Mutations in a nanobody designed against an SGNH/GDSL hydrolase

The starting design was a nanobody set against a largely helical face of an SGNH/GDSL hydrolase family protein from Enterobacterales. All structures and binding outcomes described here were predicted by computer, and none was measured.

Target sequence: MIISLGTNDFVQYGSDEWLKYYSLVFQFIAEIQSENPLATIVWISPPHLKNPEHERYLIHTRHIIKHSAMLLNIHYLDINQPHILGTQWQSVIHNETVRTDDGIHITRKGGVRVIREVVKILNGQD

Starting nanobody: QVQLVESGGGLVQAGGSLRLSCAASGFTIRGSTMAWYRQAPGKEREWVAAINVLGDTTRYADSVKGRFTISRDNAKNTVYLQMNSLKPEDTAVYYCNVFKVTSPYSSEDYWGQGTQVTVSA

The predicted pose of the binder on its target:
């Protein structure tokens, strides 16, 4: 099971909305595990966004998701690595367009890079 | 100085109950996820239970499900593990773990020193 959520989750660090979000991430993983006890679950990190204001909020979002995944023993795939989508927002990596001009979405070729990493995780489960 | 102190361990007969407490000082547990782990002699540390930041969702290892209950009391700055129907295989040192996001860019992972639980046949 693959989760690709959080990219639009802009919550202020330390707010009541932040606490609610943090609680819901845990609850969401717990419900999936309860309904699918034998499933391998991979949560794909929110990608870097072009808008720096939105990107600043996603730092918290990624921390919450990563820790909740670790605590509940599911896989967290950080896709913001050099060999996947890069450590900063950039549209082109090694002559491939991996992000769209809207500064939010990933292209088909960007998606192939992500899925290749997911397959490595699933094969490590063999 | 941040500190987690576990208490409530001891010697108990199989079928008995214990309640573990983990008192935090130097920080508030509000805004943290919390977990219990245990380690038996010669074994790796294993996850036992976790509770989310609001306390409304809990998860348990299969070996303790239905017997153990994790809870939190933010007013007392304490997390609990109620252990019922104890078995000899529950014998271990029990550790409290607290994870807290401390800034927009950082987080802290705190551990207690542990409390011994011994379950006799």
């Amino acid at each position: 099971m693959i989760i690709s959520l959080g990219t639009n989750d802009f919550v202020q660090y330390g707010s009541d909305e932040w606490l609610k979000y943090y609680s819901l991430v845990f609850q969401f993983i717990a419900e999936i595990q309860s309904e699918n006890p034998l499933a391998t679950i991979v949560w794909i990190s929110p990608p870097h966004l072009k808008n720096p204001e939105h990107e600043r909020y996603l730092i918290h979002t990624r921390h919450i998701i990563k820790h909740s995944a670790m605590l509940l023993n599911i896989h967290y795939l950080d896709i913001n690595q050099p060999h996947i989508l890069g450590t900063q927002w950039q549209s082109v990596i090694h002559n491939e367009t991996v992000r769209t001009d809207d500064g939010i979405h990933i292209t088909r070729k960007g998606g192939v890079r992500v899925i290749r990493e997911v397959v490595k995780i699933l094969n490590g489960q063999d | 100085q941040v500190q987690l102190v576990e208490s409530g361990g001891g010697l108990v007969q199989a079928g008995g109950s214990l309640r573990l407490s983990c008192a935090a000082s130097g920080f508030t547990i509000r805004g943290s996820t919390m977990a219990w782990y245990r380690q038996a002699p010669g074994k790796e540390r294993e996850w036992v239970a976790a509770i989310n930041v609001l306390g409304d969702t809990t998860r348990y290892a299969d070996s303790v499900k239905g017997r153990f209950t994790i809870s939190r009391d933010n007013a007392k700055n304490t997390v609990y593990l109620q252990m019922n129907s104890l078995k000899p295989e529950d014998t271990a040192v029990y550790y409290c773990n607290v994870f807290k996001v401390t800034s927009p860019y950082s987080s802290e992972d705190y551990w207690g020193q542990g409390t011994q639980v011994t379950v006799s046949a």

Residues are numbered sequentially along each chain, without an antibody numbering scheme. In CDR1, binder T33 lay against target Y22 and hydrogen-bonded to target H67. CDR2, from A50 to R59, covered the target helix bearing S23, F26 and Q33 and reached the nearby L71 and L72. In CDR3, F99 rested on target H67, the backbone of residues 101 to 103 hydrogen-bonded to target Y13, and Y105 met target I59. Each step was compared with the baseline, the best design up to that point.

Step 1 combined the binder mutations M34L, S106R and E108Y, and predicted binding was reduced. S106 had only grazed target H63, and none of the new residues held a steady contact with the target. Binder T33 exchanged its hydrogen bond to target H67 for one to Y22, suggesting an indirect effect that could not be assigned to any one mutation.

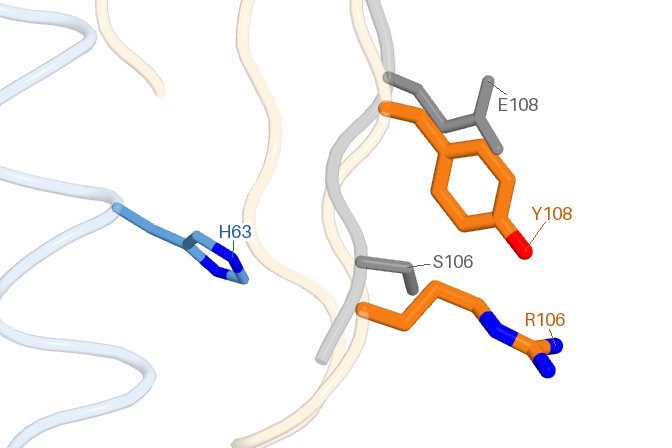
S106R and E108Y near target H63, with old side chains in gray, new ones in orange and target residues in blue. In every panel, a dashed line is a polar contact in that particular model; only those that persist from model to model count as bonds in the text.

In step 2, S103N was expected to reduce affinity. The backbone hydrogen bond from this CDR3 position to target Y13 survived, but binder T33 again switched its hydrogen bond from target H67 to Y22. The larger side chain may have altered how the nanobody was seated.

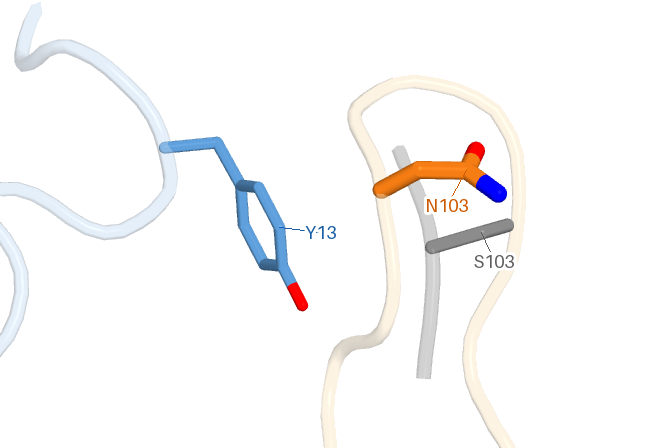
S103N beside target Y13.

Step 3 introduced T57V, F99Y and T102S, which together were predicted to diminish binding. Valine kept the contacts with target F26 and Q27, and tyrosine stayed on target H67. However, position 102 lost its backbone hydrogen bond to target Y13, and binder T33 lost its bond to H67. These losses may have mattered, but the mutations' effects could not be separated.

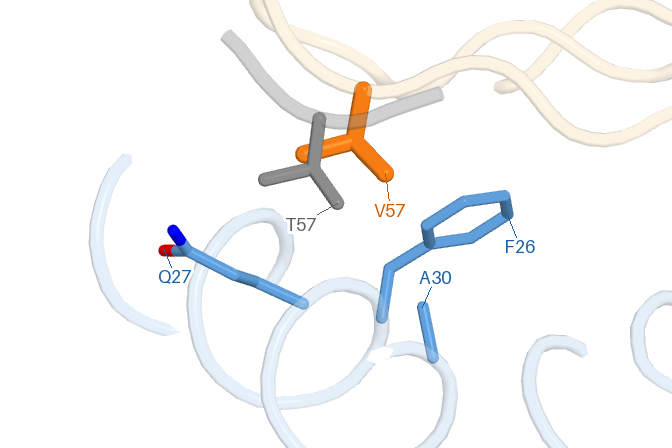
T57V with target F26, Q27 and A30.

Step 4, F99L in CDR3, greatly reduced predicted binding. The phenylalanine had lain against target H67, whereas the leucine variant could not be placed reliably on the target. A flat aromatic ring probably suited the histidine better than a branched aliphatic group did.

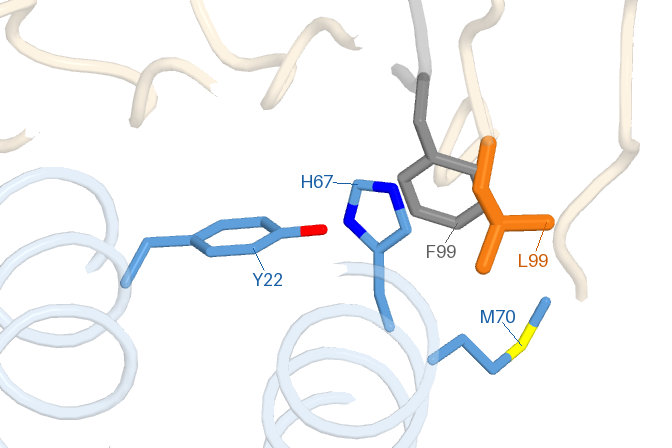
F99L with target Y22, H67 and M70.

With R30N, R59T and F99L, the step 5 design was expected to be a much weaker binder. No dependable complex emerged. Binder R30 had been peripheral, while R59 had stretched across target F26, A30 and L72 and hydrogen-bonded to Q33, a reach that threonine lacks. Because F99L alone had caused a large drop, the cost of the other mutations remained unknown.

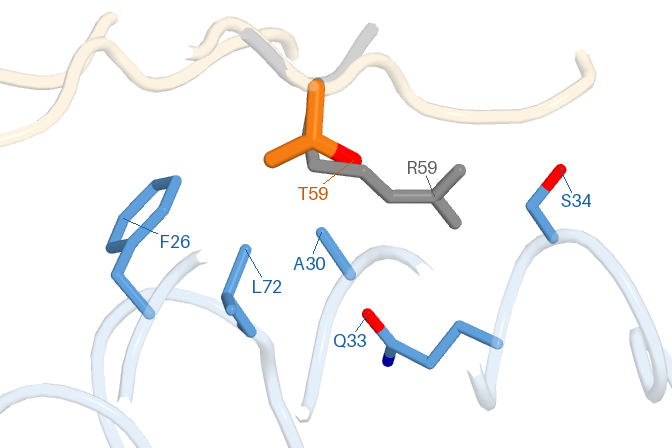
R59T with target F26, A30, Q33, S34 and L72.

In step 6, S103I was predicted to diminish binding sharply. The serine had bonded to target Y13 through its backbone, and with isoleucine the binding position became uncertain. Taken with S103N, this suggested that the loop needed a small residue here and tolerated hydrophobic bulk especially poorly.

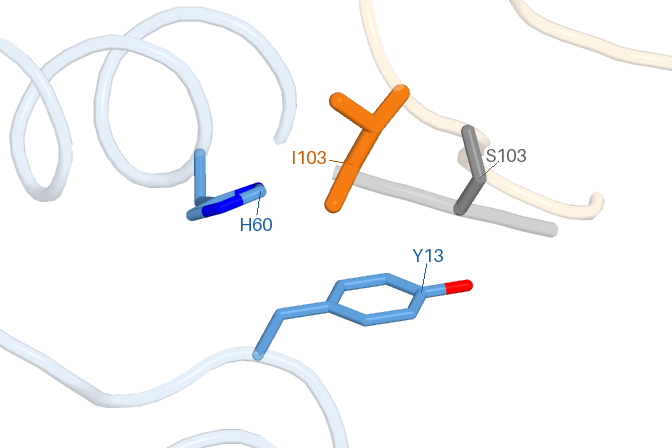
S103I near target Y13 and H60.

Step 7 made T57I in CDR2, and predicted binding was reduced. Threonine had sat against target F26 and Q27, but the variant gave no trustworthy arrangement to compare. Either the added bulk or the loss of a hydroxyl beside the polar glutamine could have been responsible.

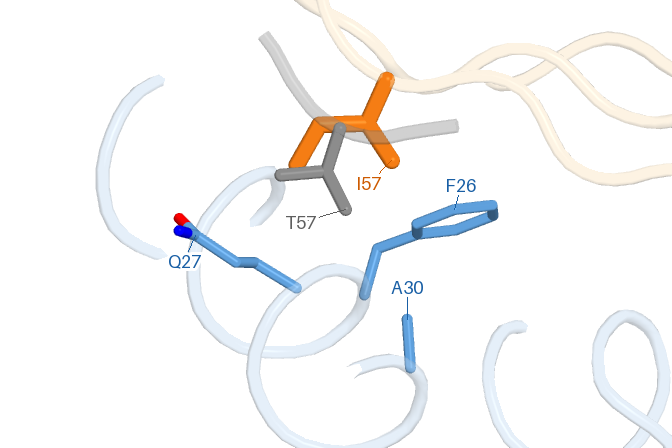
T57I with target F26, Q27 and A30.

N52Q, in step 8, was expected to reduce affinity substantially. This CDR2 asparagine had hydrogen-bonded to target S23 and touched F26, and the glutamine variant had no well-defined placement. Glutamine carries the same amide on a longer chain, so the site probably lacked room. The starting design was still the baseline.

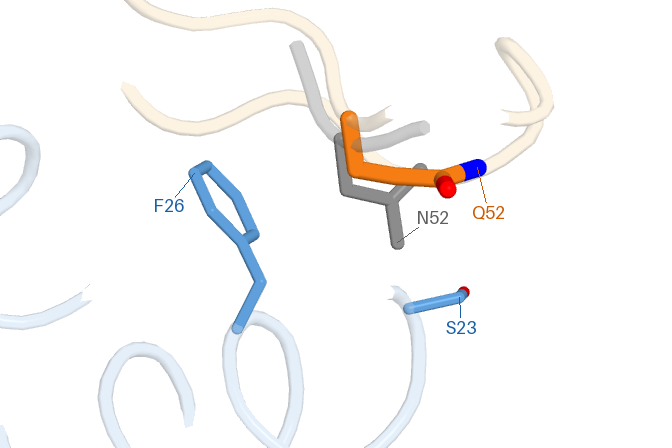
N52Q beside target S23 and F26.

Step 9 made V101I in CDR3, and predicted binding was improved. Isoleucine kept valine's backbone hydrogen bond to target Y13 and its packing against Y13 and W18, while also reaching Y22, H63 and I64. The extra carbon apparently filled a largely hydrophobic space between the target helices. Binder T33 also gained contact with target L71, and this design became the baseline.

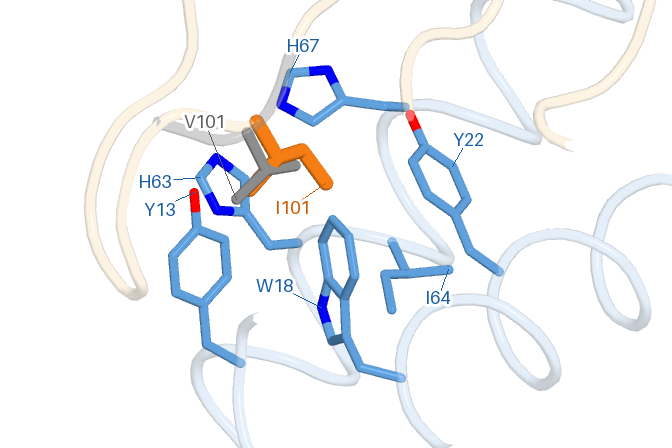
V101I among target Y13, W18, Y22, H63, I64 and H67.

In step 10, S106Y left predicted binding essentially unchanged. Like serine, tyrosine only brushed target H63, so the ring seemed to find little to engage at this edge of CDR3. The mutation was not kept.

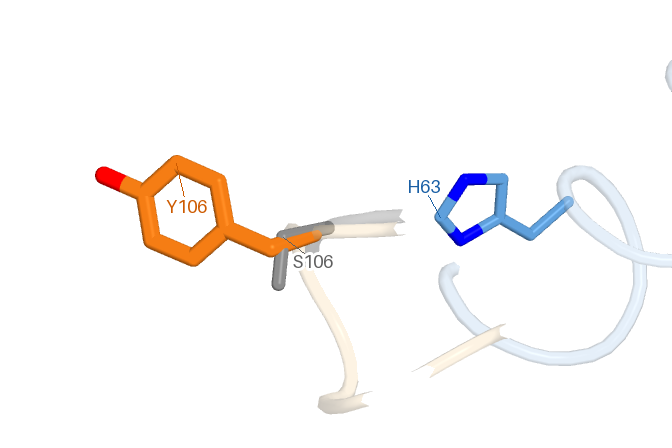
S106Y near target H63.

A50L, in step 11, was predicted to diminish binding. Leucine met target F26 and L71 as alanine had, but the surrounding contacts shifted. Binder R59 left F26 and binder S103 lost its backbone bond to target Y13, although gains included a salt bridge from binder R30 to target D16. The larger side chain may have pushed the interface out of register.

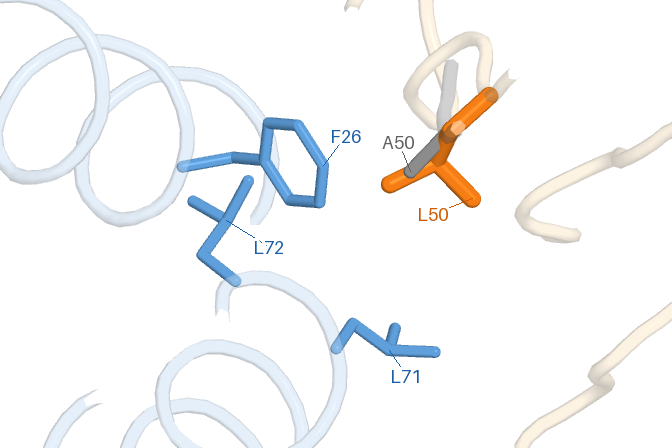
A50L with target F26, L71 and L72.

Step 12 introduced N52S, which was expected to enhance affinity. Serine gave up asparagine's hydrogen bond to target S23 but fitted against S23 and F26, and the backbone of binder L54 now bonded to S23. A shorter side chain plausibly let CDR2 settle closer to the helix, consistent with the result for glutamine. N52S joined V101I in the baseline.

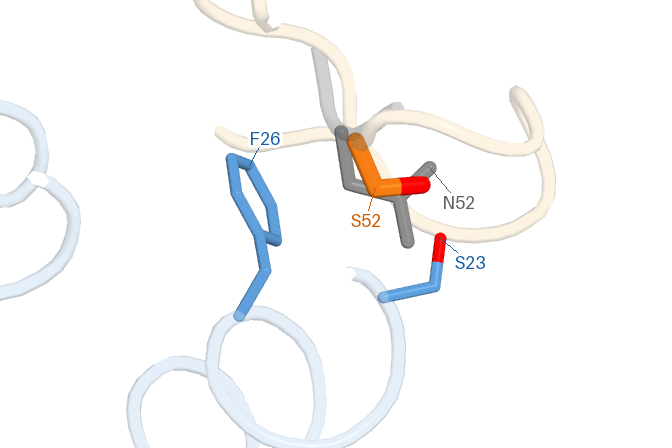
N52S beside target S23 and F26.

In step 13, T33A in CDR1 gave a design expected to be a weaker binder. Alanine touched target Y22 and F26 but lost threonine's hydrogen bond to H67 and its packing against H67 and L71. A new bond from binder S107 to target H67 apparently did not compensate, and threonine was retained.

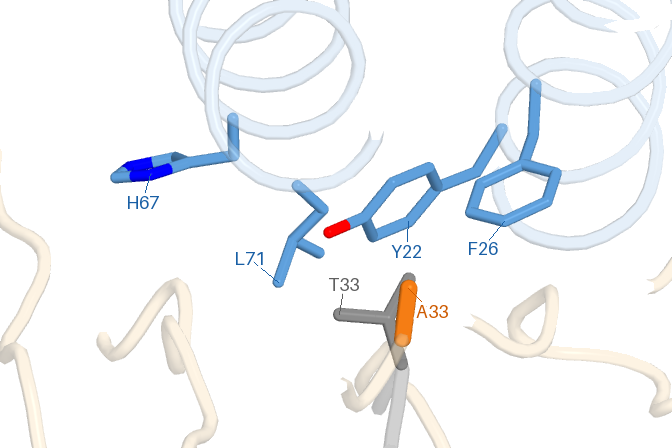
T33A with target Y22, F26, H67 and L71.

Step 14 made A50G, and predicted binding was greatly reduced. The alanine methyl had nestled against target F26 and L71, whereas glycine scarcely reached F26. Its removal probably left a gap at this hydrophobic patch and may have loosened the backbone. With leucine also disfavored, alanine appeared to be the best-fitting size.

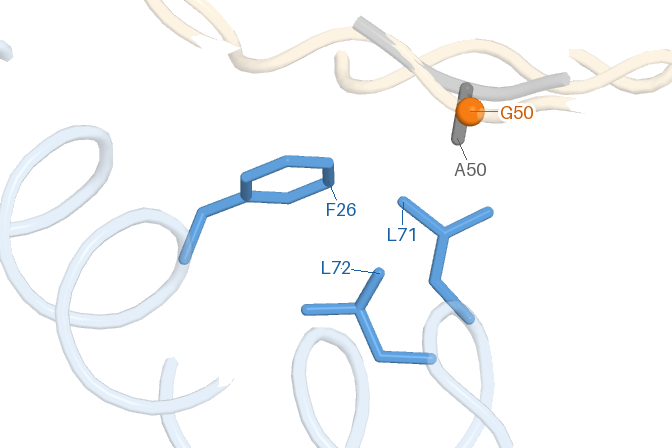
A50G with target F26, L71 and L72.

Step 15 combined S32A, F99Y and T102G, which were predicted to boost binding. Y99 stayed against target H67 and added a hydrogen bond to H63, while position 32 made no steady contact before or after. G102 lost the backbone bond to target Y13, and binder I101 and P104 stopped packing against that residue. The new bond was a plausible contributor, but F99Y was never tested alone and had also been part of the unfavorable step 3. All three mutations were carried forward.

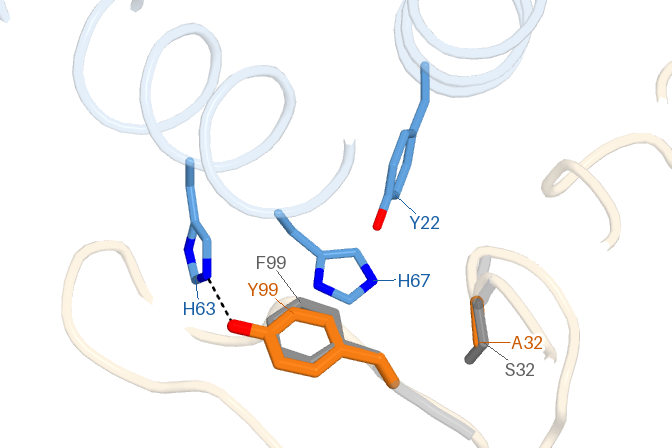
F99Y and S32A with target Y22, H63 and H67.

In step 16, T57S made no appreciable difference to predicted binding. Serine kept the contacts with target F26 and Q27, suggesting that threonine's methyl was dispensable. The baseline retained T57.

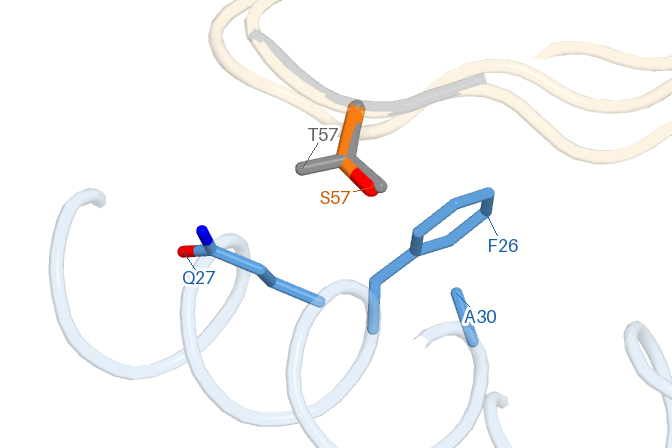
T57S with target F26, Q27 and A30.

The best design overall came from step 15 and carried S32A, N52S, F99Y, V101I and T102G. It was expected to be a much stronger binder than the starting nanobody, and its interface was modelled with confidence.

Final nanobody: QVQLVESGGGLVQAGGSLRLSCAASGFTIRGATMAWYRQAPGKEREWVAAISVLGDTTRYADSVKGRFTISRDNAKNTVYLQMNSLKPEDTAVYYCNVYKIGSPYSSEDYWGQGTQVTVSA

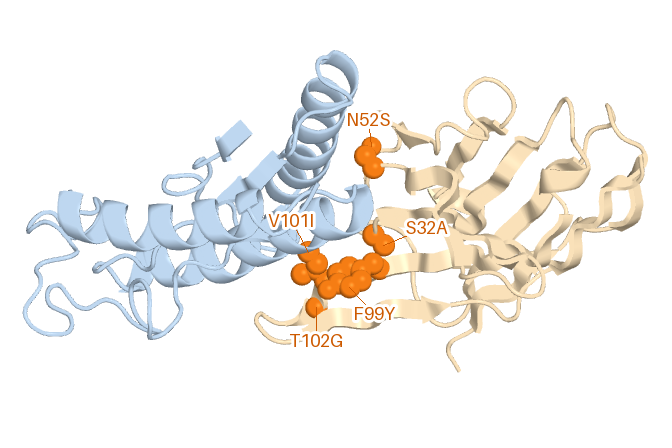
The final complex, with the target in pale blue, the binder in pale orange and side chains that differ from the start as orange spheres.

Against this target, the predictions favored small binder residues facing S23, F26 and L71: alanine at 50 and serine at 52. They favored isoleucine at 101 to reach target W18, Y22, H63 and I64. Target H67 was best served by threonine at binder position 33 and an aromatic ring at 99, where tyrosine could also bond to target H63. Binder position 57 suited a small hydroxyl-bearing residue, either threonine or serine. Binder R59 on target F26 and Q33, Y105 on target I59, and the salt bridge from R30 to target D16 also featured in the final interface, although their individual worth was not isolated. The predictions argued against glycine or leucine at 50, glutamine at 52, alanine at 33, isoleucine at 57, leucine at 99, and enlarging the serine at 103.